# Mutational Analysis of a Minibinder Against a DUF5666 Domain-Containing Protein

## Target surface and starting interface

The minibinder, a 68-residue protein, covered a strand near the N-terminus of its target, together with neighbouring strands and loops. This surface combined exposed hydrophobic side chains with several acidic ones. The target was a DUF5666 domain-containing protein from Paracidovorax wautersii. All structures were models, and whether each change helped or hurt binding was a computed prediction that no experiment has tested.

Target sequence: MSRPQESKQVWSLEGRYLYPLYSPRGTVEGVLIDVGGTPAQFTFAPHDDDAARAFDAVRAGQQVLVEGTQAPPPRHGAAVHEVYAFERLVAVDGKPHAPQEPVREVNGRVARIHHARHGEPNGVVLDTGDFIHTRPEGYAALRLQPGDAVTAAGPARPLRGAGATGYVIEAHTLNGQPLAGPSPRPQE

Starting minibinder sequence: QPPPFLRDRTRAKVQIGNDRYYDVEVYIPRSGDNIYVYIYYERDGREYVRRYNLRDLRYFRILEVLPR

The predicted pose of the binder on its target:
């Protein structure tokens, strides 16, 4: 039994929230956003109440960053705008929406270079005890050394282990510069 | 003036607004009235595509074309 070829690409689209889309039973089954003058529909998975709830606080005209995969074409008729299978509401008015790992901003000085399991540098540990995790490509471009001042921001989770007092920060900014660049390698 | 069209995905360092992206692929197809800029990158083992309408960008520049 074959199914339509689905895109593996995640479309990350920023635009203005227009309005919700309703099912015939009166539930919210998707949203429409205006991406640079082009409407794009993001349709929720069945029973994805968390997706619908995420948009309850979003008002028409607010800027949203939404992720999804390209949806299969309809069985009957033709779609009149782009349709994506919804995956995530990333940001509203530039502020991150996904609070699974609260975003933290930390300030400190580099105490030491951190190394990944195979020995390559992948960030720094600050004098605050926080581990600023970066991809190796982003790390190399920053040229951080012990003693350097660092301001970094990103999703955070507590470090684990005896004596740990800080967080691992998945840095998406460091000293005002974005670190999230595409890489062909999976993040570890 | 808009940047030259890029008919193939081109590895590059780019600036969009105040943000710099050090290693992405950029695609700027020939099109009708709109000029779309597509930025391809990888995150957590998945390929991501970000699309911009050039008329909505206050600043877009290819800082360096990278070898592939």
């Amino acid at each position: 039994m074959s199914r339509p070829q689905e895109s593996k690409q995640v479309w990350s689209l920023e635009g203005r929230y227009l309005y919700p889309l309703y099912s015939p039973r009166g539930t919210v089954e998707g949203v429409l956003i205006d991406v640079g003058g082009t409407p794009a529909q993001f349709t929720f998975a069945p029973h994805d109440d968390d997706a619908a709830r995420a948009f309850d606080a979003v008002r028409a005209g607010q800027q949203v960053l939404v992720e999804g995969t390209q949806a299969p074409p309809p069985r009957h008729g033709a779609a009149v705008h782009e349709v994506y299978a919804f995956e995530r509401l990333v940001a509203v008015d530039g502020k991150p929406h996904a609070p699974q790992e609260p975003v933290r901003e930390v300030n400190g000085r580099v105490a030491r270079i951190h190394h990944a399991r195979h020995g390559e540098p992948n960030g720094v540990v600050l004098d605050t005890g926080d581990f600023i995790h970066t991809r190796p490509e982003g790390y190399a471009a920053l040229r951080l050394q012990p003693g350097d001042a660092v301001t970094a921001a990103g999703p955070a989770r507590p470090l684990r282990g005896a004596g740990a007092t800080g967080y691992v920060i998945e840095a998406h900014t460091l000293n005002g510069q974005p670190l999230a660049g595409p890489s062909p390698r999976p993040q570890e | 003036q808009p940047p030259p069209f890029l008919r193939d995905r081109t590895r590059a360092k780019v600036q969009i607004g105040n943000d710099r992206y050090y290693d992405v692929e950029v695609y700027i197809p020939r099109s009708g009235d709109n000029i779309y800029v597509y930025i391809y990158y990888e995150r957590d083992g998945r390929e991501y595509v970000r699309r911009y309408n050039l008329r909505d960008l206050r600043y877009f520049r290819i800082l360096e074309v990278l070898p592939r």

Most of the modelled contacts came from binder strand 5, which ran alongside the target strand containing V10 and S12. Binder E47 and V49 formed backbone hydrogen bonds with that strand. Around them, binder R46, R50 and R51 formed salt bridges with target E87, E14 and E82, respectively. Binder Y48 covered V10 and E67, and binder N53 reached the backbone of G36. From the adjacent strand 4, binder Y38 lay against W11 and Y36 hydrogen-bonded to T38, while R43 sat near the like-charged R88. This design was the first parent.

## D19R, Y41F and E42L

D19, on binder strand 2, had no lasting contact with the target. On strand 4, Y41 only grazed target S12 and E42 only grazed P184. The D19R/Y41F/E42L variant was predicted to bind about as strongly as the parent, which was retained. In a shifted pose, R19 formed a salt bridge with target E14, but binder R50 lost its own bridge to the same residue and hydrogen-bonded to S12 instead. F41 and L42 made no lasting contact. One salt bridge to E14 had apparently been exchanged for another, which may explain the small net effect.

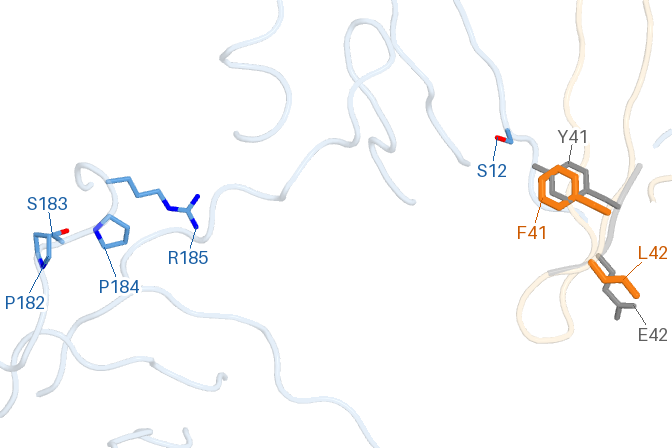
Close-up of binder mutations Y41F and E42L near target residues S12, P182, S183, P184 and R185, with old side chains in gray, new ones in orange and target residues in blue. Only one of the repeated predictions is pictured each time, with dashes for its possible hydrogen bonds; the description keeps to bonds found in a majority of the models.

## E42P, Y48A and R51H

E42 made only slight contact with target P184. On strand 5, Y48 covered V10 and E67, and R51 formed a salt bridge with E82. The complex between the target and the E42P/Y48A/R51H variant was predicted to be far weaker than the parent complex, so the parent stayed in place. The modelled pose was too uncertain for the new contacts to be read. Histidine at position 51 gave up arginine's full charge without offering much hydrophobic surface, a possible contributor, but the three mutations could not be separated.

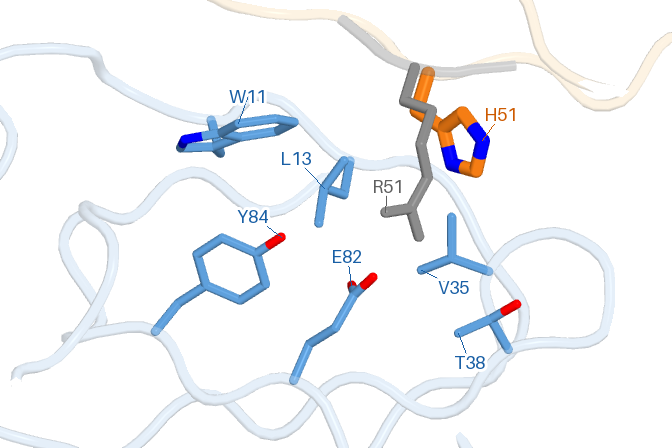
Close-up of binder mutation R51H, with the variant laid onto the parent pose, near target residues W11, L13, V35, T38, E82 and Y84.

## R50H and D56E

R50, on strand 5, lay against target S12 and L65 and formed a salt bridge with E14. D56, in the following loop, lightly touched G36. Together, R50H and D56E appeared detrimental to binding in the model, and the parent was unchanged. The variant's pose was not reliable enough to show what either new side chain did. The cause therefore remained open, as did the share belonging to each mutation.

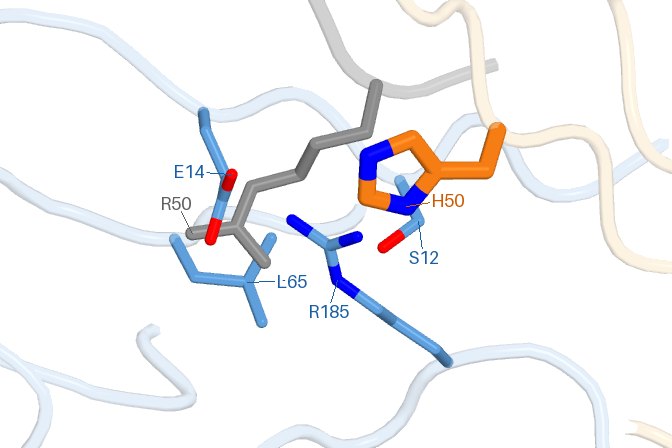
Close-up of binder mutation R50H near target residues S12, E14, L65 and R185.

## R46H and R51E

Both mutations replaced strand 5 arginines that formed salt bridges: R46 with target E87, while also covering V10, and R51 with E82. The R46H/R51E variant was predicted to bind much less strongly than the parent, which was kept. No dependable contacts could be read from its pose. R51E placed a negative charge where the parent had paired a positive one with E82, so repulsion was a likely contributor. The effect of R46H could not be isolated.

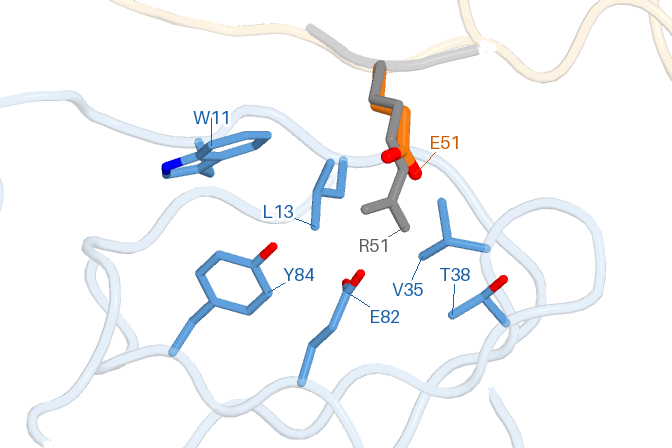
Close-up of binder mutation R51E, with the variant laid onto the parent pose, near target residues W11, L13, V35, T38, E82 and Y84.

## Y21E and R46Y

Y21, on strand 2, had no lasting contact with the target, whereas R46 covered V10 and formed a salt bridge with E87. The complex between the target and the Y21E/R46Y variant was predicted to be far weaker than the parent complex, and neither mutation was carried forward. The pose was again too uncertain to define new contacts. Tyrosine is neutral and could not replace arginine's charge pairing with E87, which may have contributed, although Y21E was present as well.

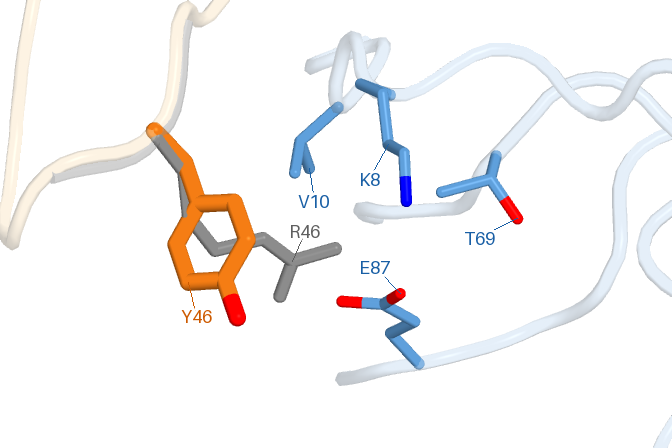
Close-up of binder mutation R46Y, with the variant laid onto the parent pose, near target residues K8, V10, T69 and E87.

## Y48V and R51F

This variant returned to two strand 5 positions: Y48, which covered target V10 and E67, and R51, which formed a salt bridge with E82. Together, Y48V and R51F appeared beneficial to binding in the model, and both were carried into the new parent. The pose shifted. V48 only skimmed V10 and S12, but F51 lay against W11, L13, V35 and T38 and formed backbone hydrogen bonds with S12. Binder N53 gained contacts with G36 and T38, and R58 formed a salt bridge with E14. The aromatic, hydrophobic F51 probably suited this largely nonpolar patch, though its effect was not separated from that of Y48V.

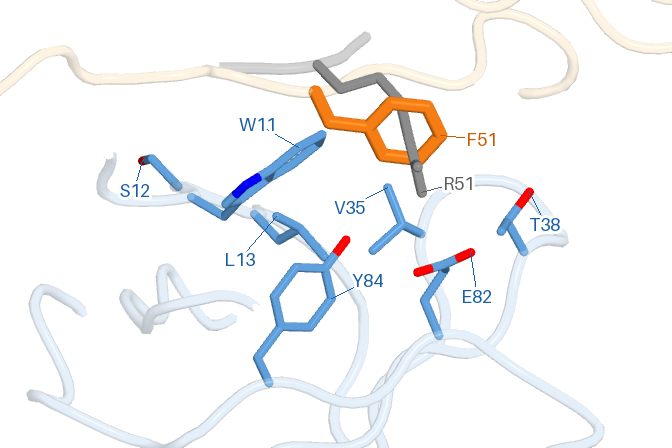
Close-up of binder mutation R51F near target residues W11, S12, L13, V35, T38, E82 and Y84.

## Y40E, V49L and F51M

In the new parent, Y40 on strand 4 lightly touched target Q9. V49 contacted Q9 and W11 while pairing through its backbone with V10 and S12, and F51 covered the W11, L13, V35 and T38 patch. The Y40E/V49L/F51M variant was predicted to bind much less strongly than the parent, which was retained. E40 gained a hydrogen bond to Q9, and L49 kept the contacts of V49. M51, however, touched only L13 with its side chain, and binder N53 lost its contacts with G36 and T38. The reduced hydrophobic contact at position 51 was a plausible contributor.

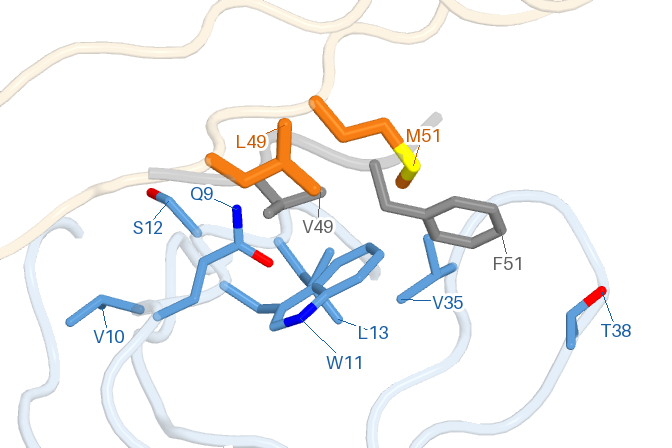
Close-up of binder mutations V49L and F51M near target residues Q9, V10, W11, S12, L13, V35 and T38.

## P3L, N18V and Y52S

None of these residues had a lasting contact with the target: P3 and N18 were in loops, and Y52 was on strand 5. The complex between the target and the P3L/N18V/Y52S variant was predicted to be stronger than the parent complex, and all three mutations were carried forward. L3 still made no lasting contact, V18 lightly touched G94 and S52 lightly touched E14. In the shifted pose, F51 added backbone hydrogen bonds with E14, and R55 and D56 engaged G36. Against this, N53 lost its hydrogen bonds and R58 its bridge to E14. These mixed changes did not clearly explain the gain or identify which mutation mattered.

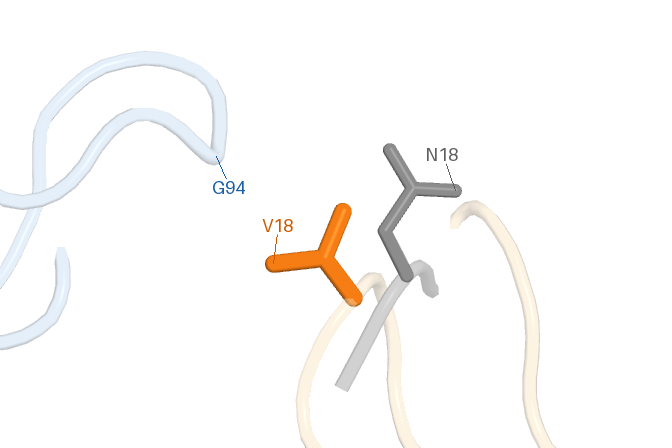
Close-up of binder mutation N18V, with the old binder laid onto the new pose, near target residue G94.

## V49F and S52H

V49 contacted target Q9 and W11 and paired through its backbone with V10 and S12. The newly introduced S52 only brushed E14. Together, V49F and S52H appeared strongly detrimental to binding in the model, so the parent did not change. The new contacts could not be read with confidence. Phenylalanine is much larger than valine and may have been hard to accommodate between the paired strands, but S52H could also have contributed.

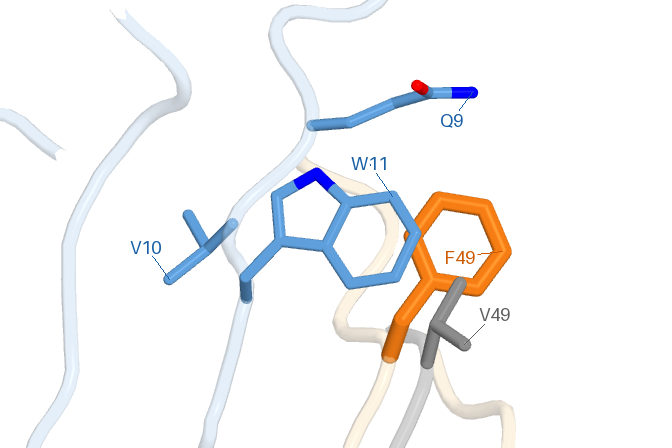
Close-up of binder mutation V49F near target residues Q9, V10 and W11.

## K13R, R50H and D56S

K13, on strand 1, had no lasting contact with the target. R50 touched S12 and L65 and formed a salt bridge with E14. The D56 side chain hydrogen-bonded to the backbone of G36, while its backbone hydrogen-bonded to Q63. The K13R/R50H/D56S variant was predicted to bind less strongly than the parent, which was kept. H50 hydrogen-bonded to both the side chain and backbone of S12, and binder Y36 gained contacts with G36 and T38. S56 made no lasting contact, however, and neighbouring R55 and L57 lost theirs with G36 and E14. The loss of these loop contacts was one plausible reason.

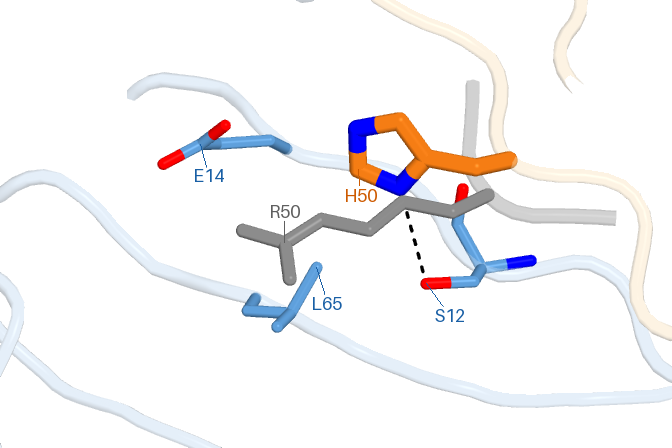
Close-up of binder mutation R50H near target residues S12, E14 and L65.

## Q1P, R50H and D56S

Here R50H and D56S were combined with Q1P, at a terminal loop position that had no lasting contact with the target. R50 and D56 began with the same contacts as before: S12, L65 and E14 for the former, G36 and Q63 for the latter. The complex between the target and the Q1P/R50H/D56S variant was predicted to be weaker than the parent complex, and the parent was unchanged. H50 made only light contact with S12, E14 and L65, and S56 with E14 and Q63. Y36 and N53 gained hydrogen bonds, but R55 and L57 again lost their contacts. Weaker loop engagement was once more a reasonable inference.

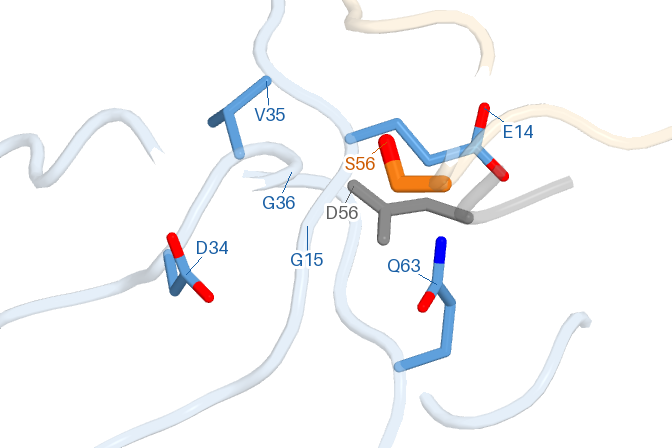
Close-up of binder mutation D56S near target residues E14, G15, D34, V35, G36 and Q63.

## V18A, V49F and R55P

V18 lightly touched target G94, V49 contacted Q9 and W11 within the paired strands, and R55, in the loop after strand 5, lay against G36. Together, V18A, V49F and R55P appeared strongly detrimental to binding in the model, and none was carried forward. The pose was too uncertain for a contact-level account. The result was consistent with phenylalanine being too bulky at position 49, but R55P could also have been responsible.

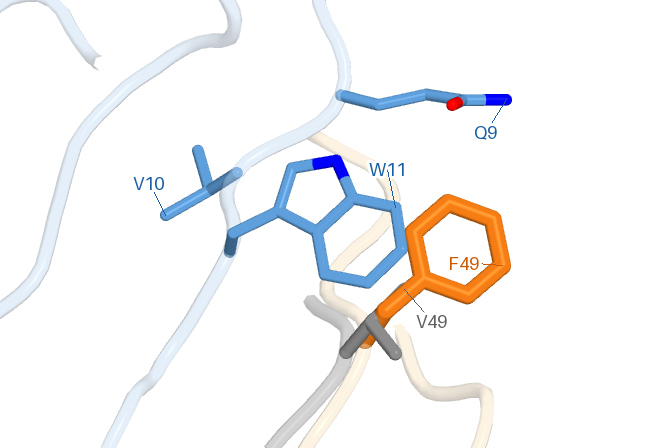
Close-up of binder mutation V49F near target residues Q9, V10 and W11.

## E47Q and F51M

The E47 side chain hydrogen-bonded to target Q9, and its backbone paired with V10. F51 covered W11, L13 and V35 and paired through its backbone with S12 and E14. The E47Q/F51M variant was predicted to bind less strongly than the parent, which was retained. Both residues kept their backbone pairing, but Q47 lost the hydrogen bond to Q9 and M51 lost its contacts with W11 and V35. V48 and S52 gained contacts with V10 and E14. Methionine lacks an aromatic ring and probably covered the hydrophobic patch less well, though E47Q may have shared in the effect.

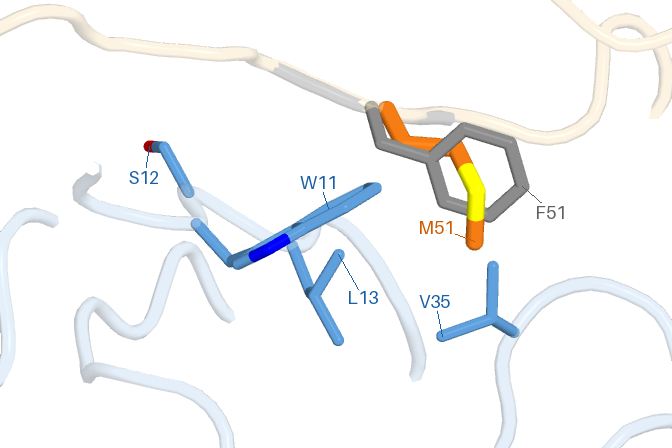
Close-up of binder mutation F51M near target residues W11, S12, L13 and V35.

## D56S and R58D

Both mutations fell in the loop after strand 5. D56 hydrogen-bonded to G36 and Q63, and R58 lay against target D93. The complex between the target and the D56S/R58D variant was predicted to be weaker than the parent complex, so the parent remained in place. Neither S56 nor D58 made a lasting contact, and R55 and L57 lost theirs. R58D replaced a positive charge near D93 with a negative one, making repulsion a likely contributor alongside any effect of D56S.

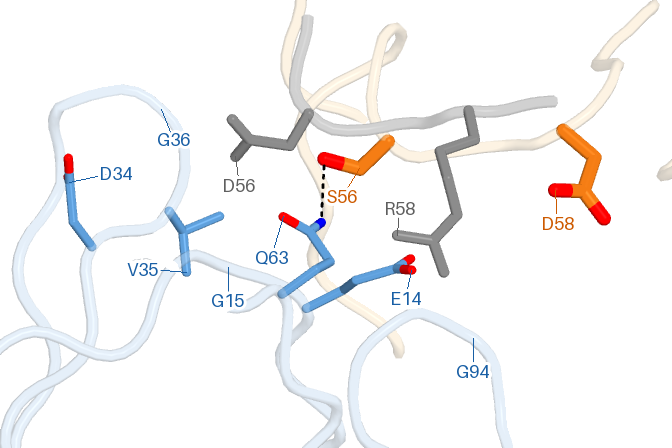
Close-up of binder mutations D56S and R58D near target residues E14, G15, D34, V35, G36, Q63 and G94.

## F51R and L57N

F51 covered target W11, L13 and V35, and L57, in the loop, lay against E14. Together, F51R and L57N appeared detrimental to binding in the model, and the parent was kept. R51 formed a salt bridge with E82 and still touched W11 and L13, but it lost contact with V35 and its backbone pairing with E14. N57 only grazed E14, and R55 and D56 lost contacts with G36 and Q63. The regained charge pairing probably did not make up for the lost hydrophobic contact, although L57N was not tested separately.

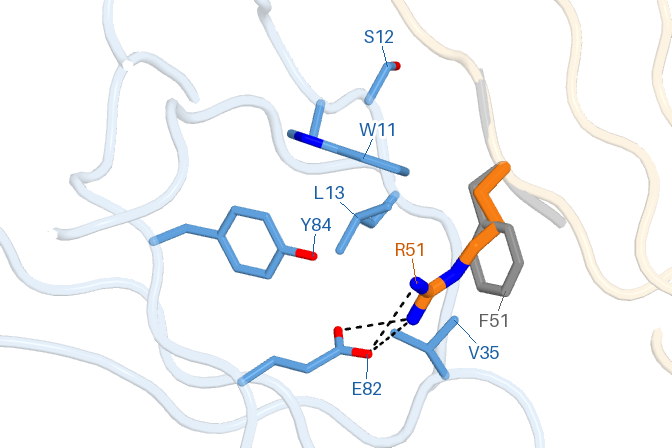
Close-up of binder mutation F51R, with the old binder laid onto the new pose, near target residues W11, S12, L13, V35, E82 and Y84.

## R43E, N53I and L57I

On strand 4, R43 formed a salt bridge with target E67 while sitting near the like-charged R88. N53 touched G36 and L57 touched E14. The R43E/N53I/L57I variant was predicted to bind much less strongly than the parent, which did not change. E43 paired with R88 but now faced the like charge of E67. I53 touched both V35 and G36, whereas I57 made no lasting contact, and R55 and D56 lost theirs. Repulsion between E43 and E67 was a plausible contributor among the three changes.

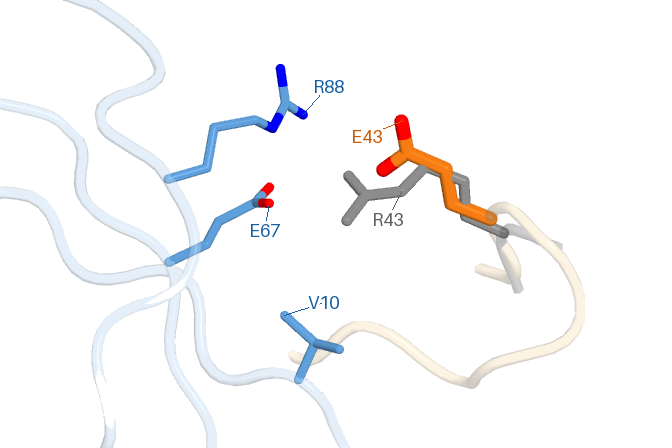
Close-up of binder mutation R43E near target residues V10, E67 and R88.

## R46K and R50H

R46 covered target V10 and formed a salt bridge with E87, while R50 contacted S12 and L65 and formed a salt bridge with E14. The complex between the target and the R46K/R50H variant was predicted to be about as strong as the parent complex, and the parent was retained. In a shifted pose, K46 made only light contact with V10, without the bridge to E87. H50 hydrogen-bonded to S12 and lay against E14. Y36 and V48 gained contacts, while R55, D56 and L57 lost several. Lysine's retained positive charge may have helped make the change at position 46 tolerable.

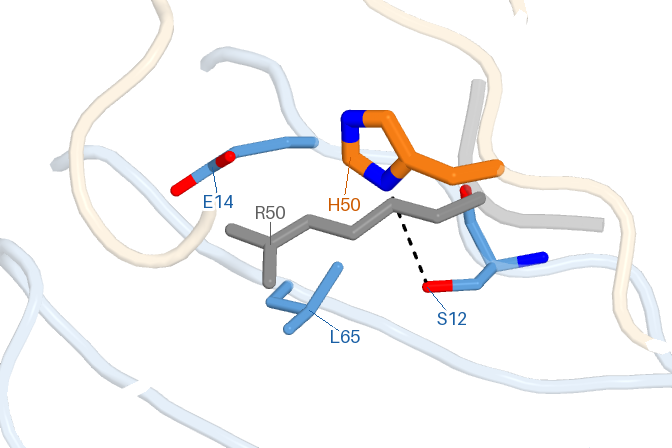
Close-up of binder mutation R50H near target residues S12, E14 and L65.

## Y38L, E47T and V48I

Y38, on strand 4, lay against target W11. On strand 5, the E47 side chain hydrogen-bonded to Q9, and V48 lightly touched V10 and S12. Together, Y38L, E47T and V48I appeared strongly detrimental to binding in the model, and none was carried forward. L38 only grazed W11, and T47 kept its backbone pairing with V10 but lost the hydrogen bond to Q9. I48 made fuller contact with V10, and S52 gained a hydrogen bond to E14. Losing the aromatic ring beside W11 was a likely contributor, though not an isolated one.

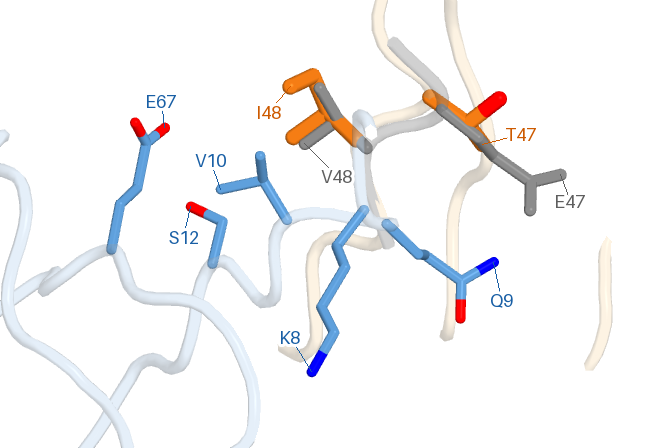
Close-up of binder mutations E47T and V48I near target residues K8, Q9, V10, S12 and E67.

## Final design

The best design was the last parent, which carried P3L, N18V, Y48V, R51F and Y52S. Its binding was predicted to be far stronger than that of the starting minibinder.

Final minibinder sequence: QPLPFLRDRTRAKVQIGVDRYYDVEVYIPRSGDNIYVYIYYERDGREVVRFSNLRDLRYFRILEVLPR

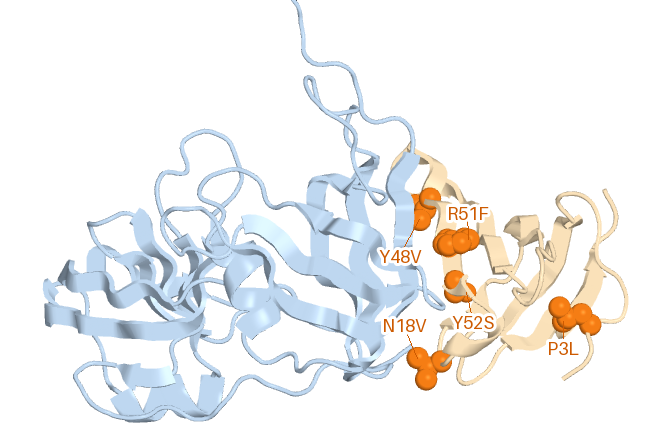
The whole final complex, with the target in pale blue, the binder in pale orange and the side chains that differ from the start shown as orange spheres.

## What this target favors in a binder

The predictions favored a binder strand running alongside target residues V10 to E14, with its side chains matched to their neighbours. Position 51 gave the most consistent lesson. Phenylalanine against W11, L13 and V35 was part of an improved variant, while every variant that introduced histidine, glutamate, methionine or arginine there was predicted to be weaker, always with other mutations present. A large aromatic side chain therefore looked best.

At position 49, valine fitted the paired strands, and variants with leucine or phenylalanine were predicted to fare much worse. At position 38, tyrosine suited W11. Glutamate at position 47 supplied a hydrogen bond to Q9 that neither glutamine nor threonine kept. Position 48 was less clear: valine accompanied a predicted gain, and alanine and isoleucine accompanied large predicted losses, but none was tested alone.

Charge mattered around the acidic residues. Position 46, near E87, favored a positive side chain: the lysine variant held its predicted strength, while those with histidine or tyrosine did not. A positive charge at position 43 suited E67, despite nearby R88. At position 50, arginine paired with E14, but histidine was tolerated alongside R46K, so arginine may not be essential.

In the loop, aspartate at position 56 could link to G36 and Q63, and every variant that replaced it was predicted to be weaker, though never in isolation. Leucine at position 57 and a positive charge at position 58, near D93, also appeared worth keeping. The predictions advised against negative charges facing E67, E82 or D93, bulkier residues at position 49, and the loss of hydrophobic cover over W11, L13 and V35.